The target is the molybdopterin synthase sulfur carrier subunit from Oomycota. The site, approached here by an antibody Fv, spans several strands, the neighboring loops, part of a helix and the C-terminal tail.

Target sequence: MKIKVLYFASAREEIGLREEKLELPETDDKGVITLASLRRLLMDKYPQATATIESITLARNLEYSEDDVALQDGDEVALIPPISGG

Starting antibody: VH: QITLKESGPTLVKPTQTLTLTCTVSGFSLTSYGVNWIRQPPGKALEWLGVIFRSGRADYNAAFMSRLTITKDNSKNQVVLTMNNMDPVDTATYYCARLAHRDFALWFDYWGQGTLVTVSS VL: DIQMTQSPSSLSASVGDRVTITCKASQDTDFAVAWYQQKPGKAPKLLIYDDSTRATGVPDRFSGSGYGTDFTFTISSLQPEDIATYFCQQQIIGTATFGQGTKLEIK

Structure prediction before any mutation:
Amino acid sequence: MKIKVLYFASAREEIGLREEKLELPETDDKGVITLASLRRLLMDKYPQATATIESITLARNLEYSEDDVALQDGDEVALIPPISGG
Amino acid sequence: QITLKESGPTLVKPTQTLTLTCTVSGFSLTSYGVNWIRQPPGKALEWLGVIFRSGRADYNAAFMSRLTITKDNSKNQVVLTMNNMDPVDTATYYCARLAHRDFALWFDYWGQGTLVTVSS
Amino acid sequence: DIQMTQSPSSLSASVGDRVTITCKASQDTDFAVAWYQQKPGKAPKLLIYDDSTRATGVPDRFSGSGYGTDFTFTISSLQPEDIATYFCQQQIIGTATFGQGTKLEIK
Repeated sequence: MKIKVLYFASAREEIGLREEKLELPETDDKGVITLASLRRLLMDKYPQATATIESITLARNLEYSEDDVALQDGDEVALIPPISGG
Repeated sequence: QITLKESGPTLVKPTQTLTLTCTVSGFSLTSYGVNWIRQPPGKALEWLGVIFRSGRADYNAAFMSRLTITKDNSKNQVVLTMNNMDPVDTATYYCARLAHRDFALWFDYWGQGTLVTVSS
Repeated sequence: DIQMTQSPSSLSASVGDRVTITCKASQDTDFAVAWYQQKPGKAPKLLIYDDSTRATGVPDRFSGSGYGTDFTFTISSLQPEDIATYFCQQQIIGTATFGQGTKLEIK
């Protein structure tokens, strides 16, 4: 499957990209690929940003989402660091 | 032609529940989210909440305890329900279509608005 | 939550003047800003989105830009029909915030 990942604020600065396209396997031995799978892949790819990636809430297709949510071909996922209270 | 139109009561009493309906045309609620925004007379715009194309809603924290946004995709309707109305809730209420690109978000089409007065 | 502080609150200018309105976000989120025009008794109308992109049919005298927390809206040559209140807006997923507005009058 092909997905787009967008990086905001400190995630953008630490990773050095505004966005990237990733090709993920269609499934693994455990079935569907999830946001947890993506989080682990990004922590592996960008060790300099591991703490930020680990603690961040991912947003899938304009919705903040839990890590157990399945990814689908064409999904857009944003890394948006926490916003201080308003 | 893309249109949104707000309808519902124009006068409610304190403590009553307000129900407003946004009827949309020229686009599908399965493709676009819809927001509710209000404007007290002579004051700034105040965002109330959004219902996304998925049916998930998010709310302004100041209102989330008394605010519900729902929709019926087949009827092209988005419904705002706001409990325990107070005179400070007197405002013009708008619905507006959510547009986006690459997580940039904006309101591209607005209804004409409906004035809701809350008084005894 | 993000606060959007807009300035000035009101502005008076002559036809043909260059007008500049600013918004400042309370935090740097990298999210873009939109700008709206609201004429008395009317709904807001989108002018600029994604910091600098004009909406369809918006004259090129309207422009926008932004860096970090500072966002700017400009009318390069003020026209009589530009009398309105102008609002900035930023939306992060699940939260939207408007500036307080700038009332623009013609001298």

Antibody residues carry H: or L: for the heavy or light chain and are numbered sequentially along each chain; target residues have no prefix. All structures are computed predictions, and all outcomes come from scoring their interfaces rather than from measurement. Each design modifies, and is compared with, the current lead, initially the starting antibody.

## Design 1

What do H:S54I, L:D30P and L:F31V do together?

Predicted affinity falls sharply, and the antibody cannot be placed reliably. In the current lead, H:Ser54 hydrogen-bonds to Glu63, L:Asp30 bonds to the Ala9 backbone and forms a salt bridge with Arg12, and L:Phe31 rests against Phe8 and Ile80. Losing two polar groups and a ring plausibly undermines all three attachments.

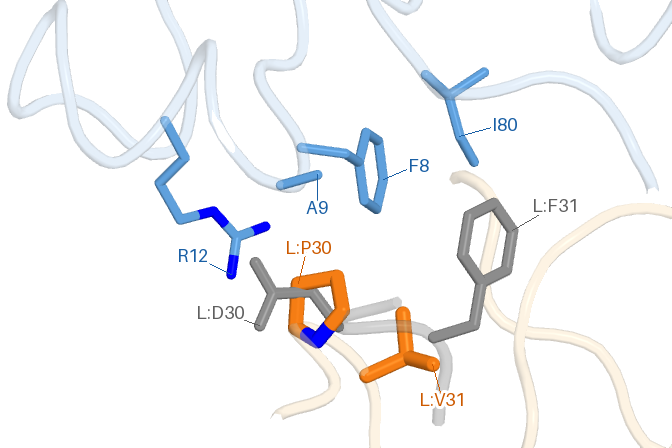
L:D30P and L:F31V, with old side chains gray, new ones orange, and target Phe8, Ala9, Arg12 and Ile80 blue. Dashes in these pictures mark polar contacts in a single prediction; only those that persist from model to model count as bonds in the text.

## Design 2

How do two prolines, L:D28P and L:I92P, fare?

Computed binding goes down. L:Pro92 still meets Ile83, as isoleucine does, and L:Pro28 gives up only a glancing touch on Ala9. These contacts explain little; proline may constrain the loops unfavorably.

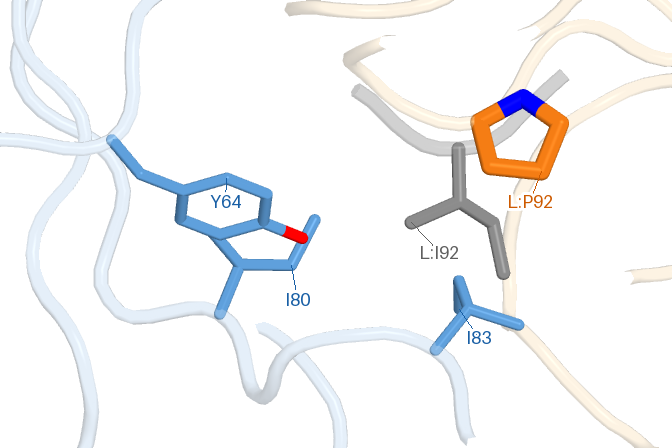
L:I92P beside Tyr64, Ile80 and Ile83.

## Design 3

What follows from H:F52Y with L:A32G?

Predicted binding is greatly reduced, with no dependable model of the complex. H:Phe52 lies against Glu63, while L:Ala32 has no consistent partner. An added hydroxyl could crowd the interface, or glycine could loosen its loop.

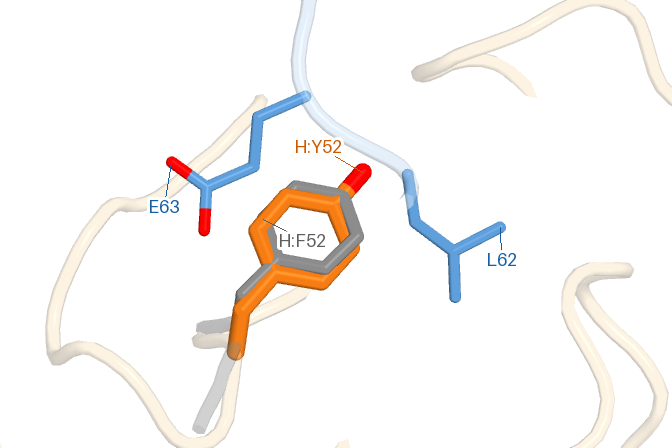
H:F52Y overlaid on the current lead's pose, near Leu62 and Glu63.

## Design 4

What happens with L:T29M and L:D30T?

The pair is predicted to diminish binding greatly, leaving the docking uncertain. L:Thr29 originally contacts Ile83. At position 30, neutral threonine cannot reproduce aspartate's salt bridge to Arg12, a likely part of the cost.

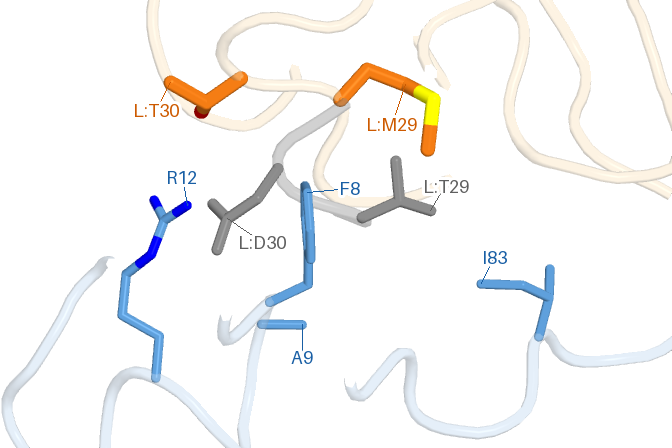
L:D30T and L:T29M on the current lead's pose, with Phe8, Ala9, Arg12 and Ile83.

## Design 5

How do H:F52L, H:S54R and H:L105Q compare with the current lead?

This design is inferior by the score. H:Leu52 preserves contact with Glu63, but H:Arg54, despite its complementary charge, merely grazes the glutamate that serine hydrogen-bonds. Polar H:Gln105 loses most of leucine's packing against Leu62. Elsewhere, H:Phe103 gains Val77 and L:Asp30 loses packing against Arg12.

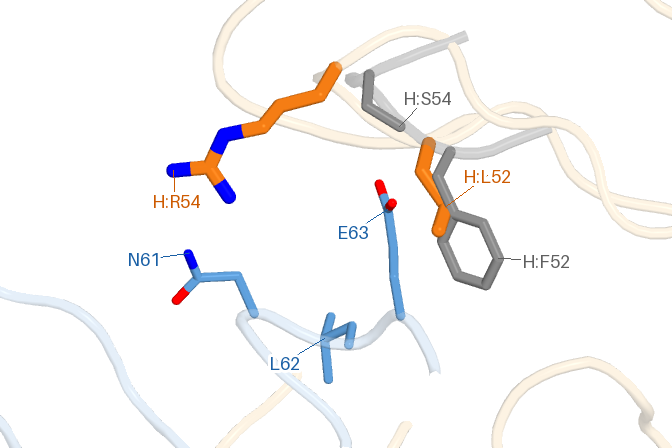
H:F52L and H:S54R beside Asn61, Leu62 and Glu63.

## Design 6

What is the effect of H:F103K, H:L105M and L:D28P?

Computed binding goes down steeply, and no trustworthy arrangement emerges. H:Phe103, in CDR-H3, nestles among Leu6, Phe8, Ala59, Leu62, Glu76 and Ala78. Charged lysine probably suits this largely nonpolar patch poorly, though the replacements beside Leu62 and Ala9 may contribute.

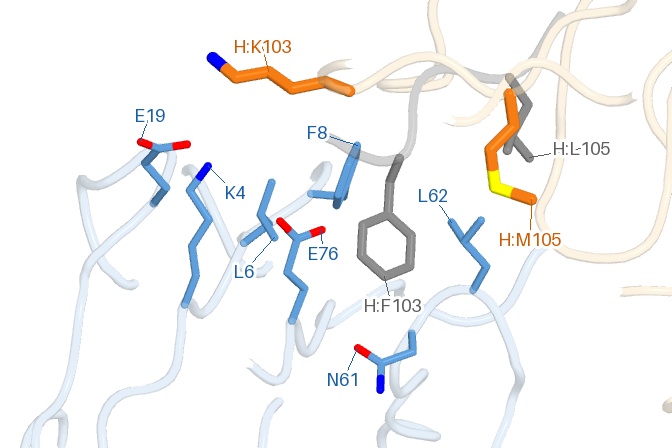
H:F103K and H:L105M on the current lead's pose, near Leu6, Phe8, Leu62 and Glu76.

## Design 7

What do H:A104R and L:F31M change?

Predicted affinity rises, and this becomes the current lead. The direct contacts do not explain why: H:Arg104 replaces an unengaged alanine and approaches the similarly charged Arg18, while L:Met31 lacks phenylalanine's steady hold on Phe8 and Ile80. However, H:Phe103 now also reaches Asn61 and Val77, so the pair may help seat that ring.

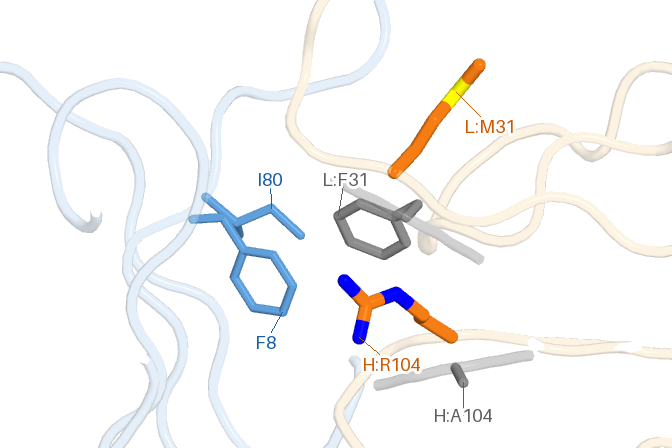
L:F31M and H:A104R with Phe8 and Ile80.

## Design 8

Where do H:F103V, H:R104L and L:T29E leave the antibody?

It is far inferior by the score, with its placement unresolved. Valine is probably too small to span the patch under H:Phe103. Removing the positive charge near Arg18 does not rescue the combination, and L:Thr29 has only faint contacts with Phe8 and Ala9 to lose.

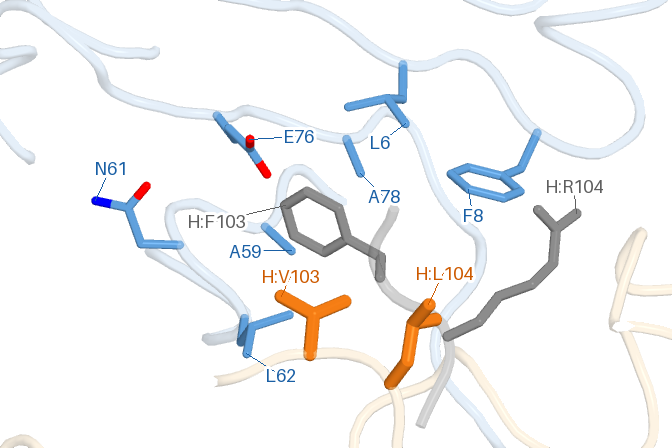
H:F103V and H:R104L on the current lead's pose, among Leu6, Phe8, Leu62 and Ala78.

## Design 9

What comes of H:H100L plus L:G94V?

Predicted binding is reduced. H:Leu100 contacts Leu62 just as histidine does. L:Val94 reaches Tyr64, unlike glycine, but L:Ile93 loses that same tyrosine and H:Phe103 loses Asn61. The new contact seems to come at the expense of existing ones.

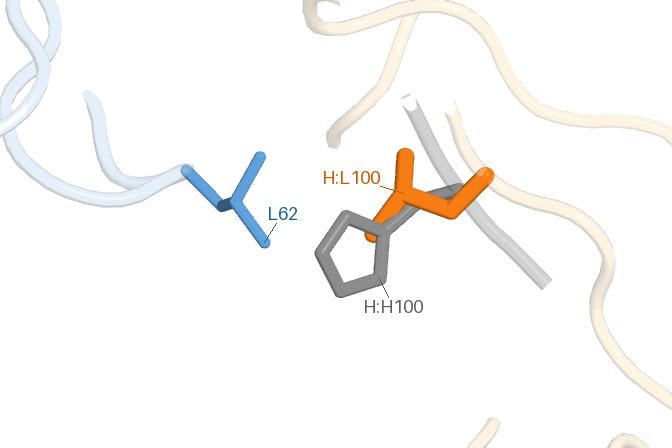
H:H100L next to Leu62.

## Design 10

How does the interface respond to L:T29V, L:D30Y and L:I93Y?

Predicted affinity falls a long way, and the bound geometry is unclear. L:Thr29 contributes little contact, but L:Asp30 engages Phe8, Ala9 and Arg12, and L:Ile93 fits against Leu62 and Tyr64. The tyrosines remove a charge and may overfill both places.

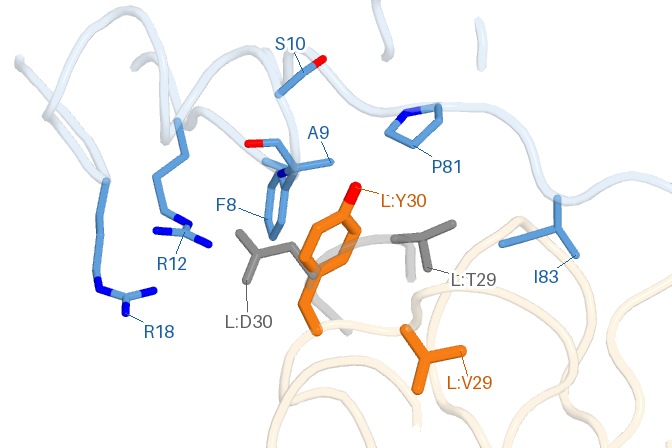
L:D30Y and L:T29V on the current lead's pose, near Phe8, Ala9, Arg12 and Ile83.

## Design 11

What about H:R56K with L:I93L?

Together they are predicted to boost binding, and both enter the current lead. H:Lys56 stays against Glu63 but lacks arginine's salt bridge there and its hydrogen bond to the Leu62 backbone. L:Leu93 keeps Leu62 and Tyr64 while adding Glu63 and Ile80. Broader packing may offset the polar losses, although neither replacement is tested alone.

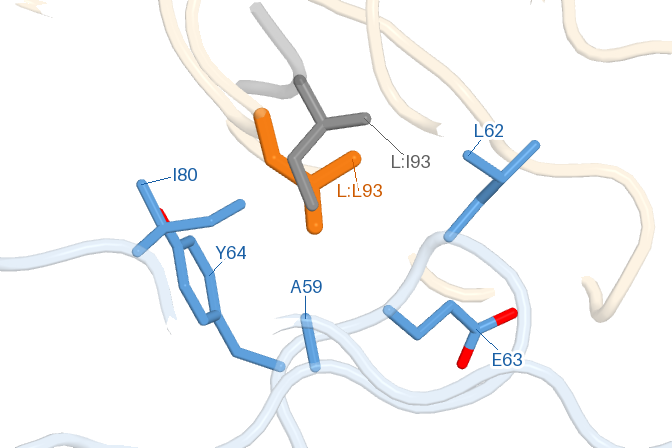
L:I93L among Ala59, Leu62, Glu63, Tyr64 and Ile80.

## Design 12

How do L:D30Y and L:L93M perform?

Computed binding goes down markedly. L:Tyr30 touches Ala9 and Ile83 but forfeits aspartate's backbone hydrogen bond and Arg12 salt bridge. L:Met93 gains Ala59 while losing Glu63 and Ile80. L:Gln27 also releases Ser84, and H:Phe103 loses Val77, suggesting a wider disturbance.

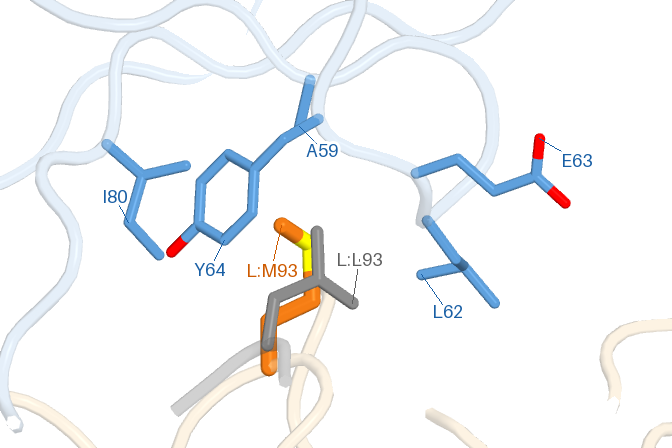
L:L93M with Ala59, Leu62, Glu63, Tyr64 and Ile80.

## Design 13

What results from H:F52I and H:H100E?

Predicted binding is much reduced, without a credible bound model. H:Phe52 only skims Leu62 and Glu63 in the current lead, whereas H:His100 leans on Leu62. A carboxylate may be unwelcome beside that leucine and its acidic neighbor.

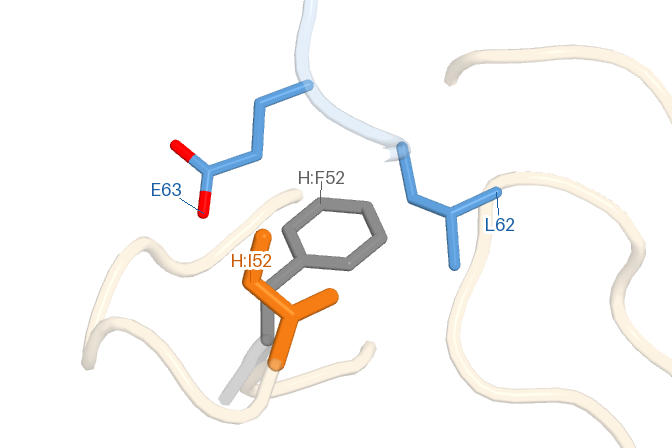
H:F52I superimposed on the current lead's pose, beside Leu62 and Glu63.

## Design 14

What do H:D102Y, L:T29D and L:T95M bring?

Predicted affinity falls substantially. H:Tyr102 retains Leu6 and removes a negative charge near Glu19 and Glu76, but sacrifices the salt bridge to Lys4, which may matter more. The light-chain replacements alter only marginal contacts. H:Arg104 also loses a contact it makes with Phe8 in the current lead.

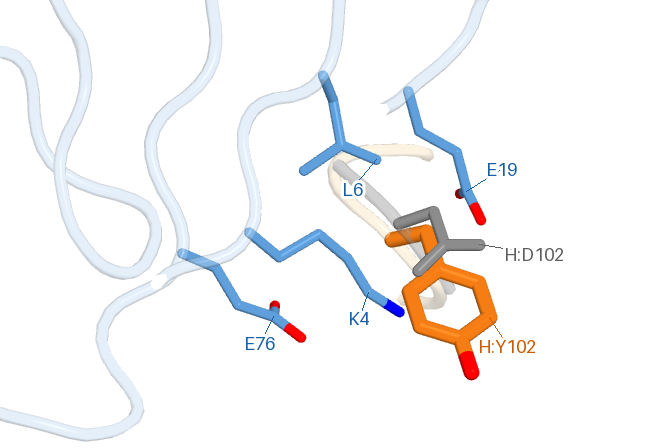
H:D102Y near Lys4, Leu6, Glu19 and Glu76.

## Design 15

Where does the combination of H:F52N, L:Q27F and L:L93F rank?

It is far inferior by the score. H:Asn52 remains peripheral, and L:Phe93 adds Ala59 to leucine's contacts. But L:Phe27 abandons glutamine's hold on Ile83 and Ser84, including a backbone hydrogen bond. L:Asp30 loses its bond to Ala9, H:Phe103 loses Val77 and H:Arg104 loses Phe8. Extra aromatic surface apparently cannot compensate.

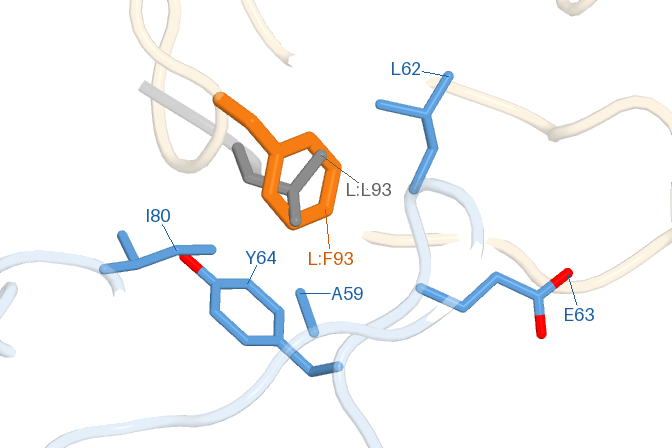
L:L93F against Ala59, Leu62, Glu63, Tyr64 and Ile80.

## Design 16

What happens under H:H100L, H:F103M and L:M31Y?

These replacements are predicted to diminish binding severely, and the new contacts cannot be assigned. In the current lead, H:His100 meets Leu62 and L:Met31 has settled against Phe8 and Ile80. Changing either could matter, and flexible H:Met103, though nonpolar, may be a poor substitute for a broad, flat ring.

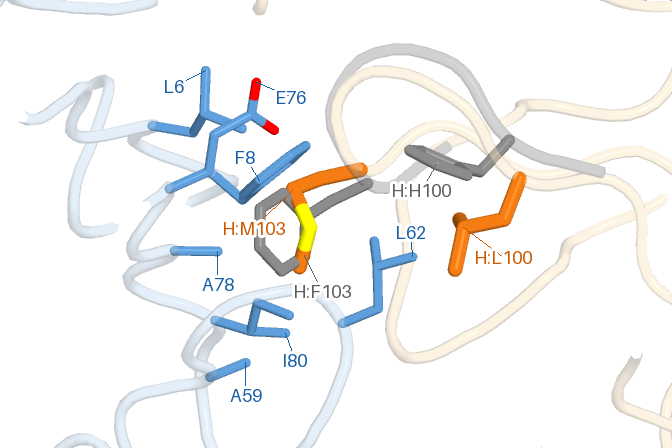
H:F103M and H:H100L amid Leu6, Phe8, Leu62 and Ala78.

## Design 17

How do H:R53Y, H:F107L and L:L93I turn out?

Predicted binding is improved, and all three are kept. Where arginine only brushes the target, H:Tyr53 hydrogen-bonds to the Asn61 backbone and lies against Leu62, a setting suited to a ring with a polar tip. H:Leu107, like phenylalanine, makes no lasting contact. L:Ile93 retains Leu62, Tyr64 and Ile80 but drops Glu63. L:Gln27 trades packing against Ser84 for a bond to the Pro82 backbone, and H:Arg104 leaves Phe8. The tyrosine is a plausible contributor, but its effect is not isolated.

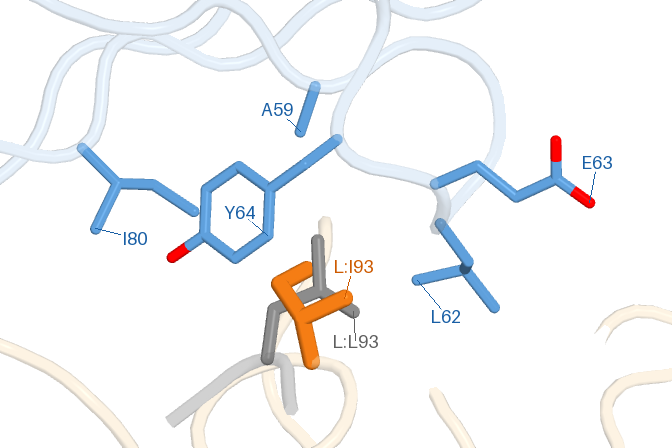
L:L93I beside Ala59, Leu62, Glu63, Tyr64 and Ile80.

## Design 18

What is the outcome of H:D102Q with L:I92D?

Computed binding goes down sharply, and the model offers no convincing placement. Glutamine cannot supply the charge that pairs H:Asp102 with Lys4, while L:Asp92 puts a charge where isoleucine meets nonpolar Ile83. Either mismatch could be responsible.

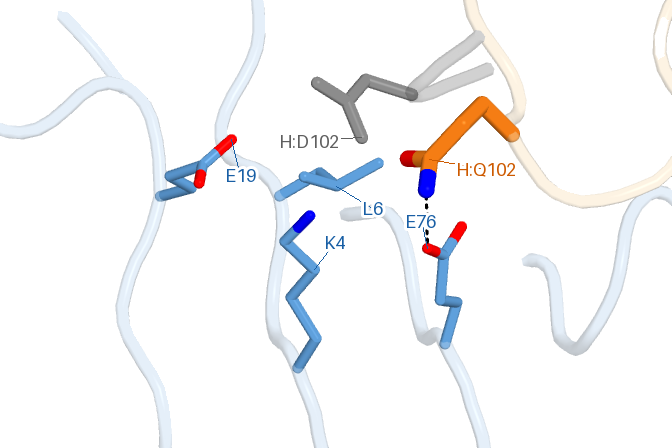
H:D102Q with Lys4, Leu6, Glu19 and Glu76.

## Which design ranks highest?

Design 17 does, with predicted binding far above that of the starting antibody. It carries H:R53Y, H:R56K, H:A104R, H:F107L and L:F31M, and its interface is modelled with confidence.

Its sequence: VH: QITLKESGPTLVKPTQTLTLTCTVSGFSLTSYGVNWIRQPPGKALEWLGVIFYSGKADYNAAFMSRLTITKDNSKNQVVLTMNNMDPVDTATYYCARLAHRDFRLWLDYWGQGTLVTVSS VL: DIQMTQSPSSLSASVGDRVTITCKASQDTDMAVAWYQQKPGKAPKLLIYDDSTRATGVPDRFSGSGYGTDFTFTISSLQPEDIATYFCQQQIIGTATFGQGTKLEIK

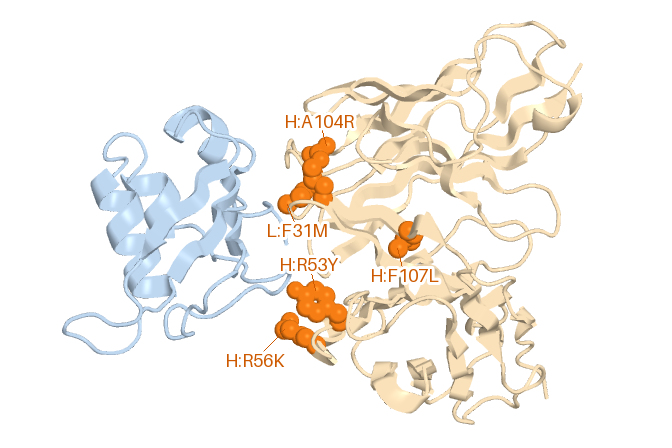
The whole final complex, with the target pale blue, the antibody pale orange and side chains that differ from the start as orange spheres.

## What does this target want from a binder?

The predictions favor a nonpolar center with polar anchors around it, although the grouped replacements make each individual preference an inference. At the center, H:Phe103 covers the patch around Leu6, Phe8, Leu62 and Ala78; designs with lysine, valine or methionine there all rank far lower. H:Tyr53, H:His100 and H:Leu105 surround Leu62. Light-chain position 93 suits isoleucine or leucine against Leu62, Tyr64 and Ile80, while L:Met31 covers Phe8 and Ile80 and L:Ile92 meets Ile83.

Around that center, the favored designs keep two aspartates, H:Asp102 for Lys4 and L:Asp30 for Arg12 and the Ala9 backbone. They also supply hydrogen bonds from small H:Ser54 to Glu63, from L:Gln27 to the tail and, in the best design, from H:Tyr53 to the Asn61 backbone.

The predictions argue against removing either aspartate, putting charges against the nonpolar patches, introducing prolines into the light-chain contact loops, or trading hydrogen bonds for bulk.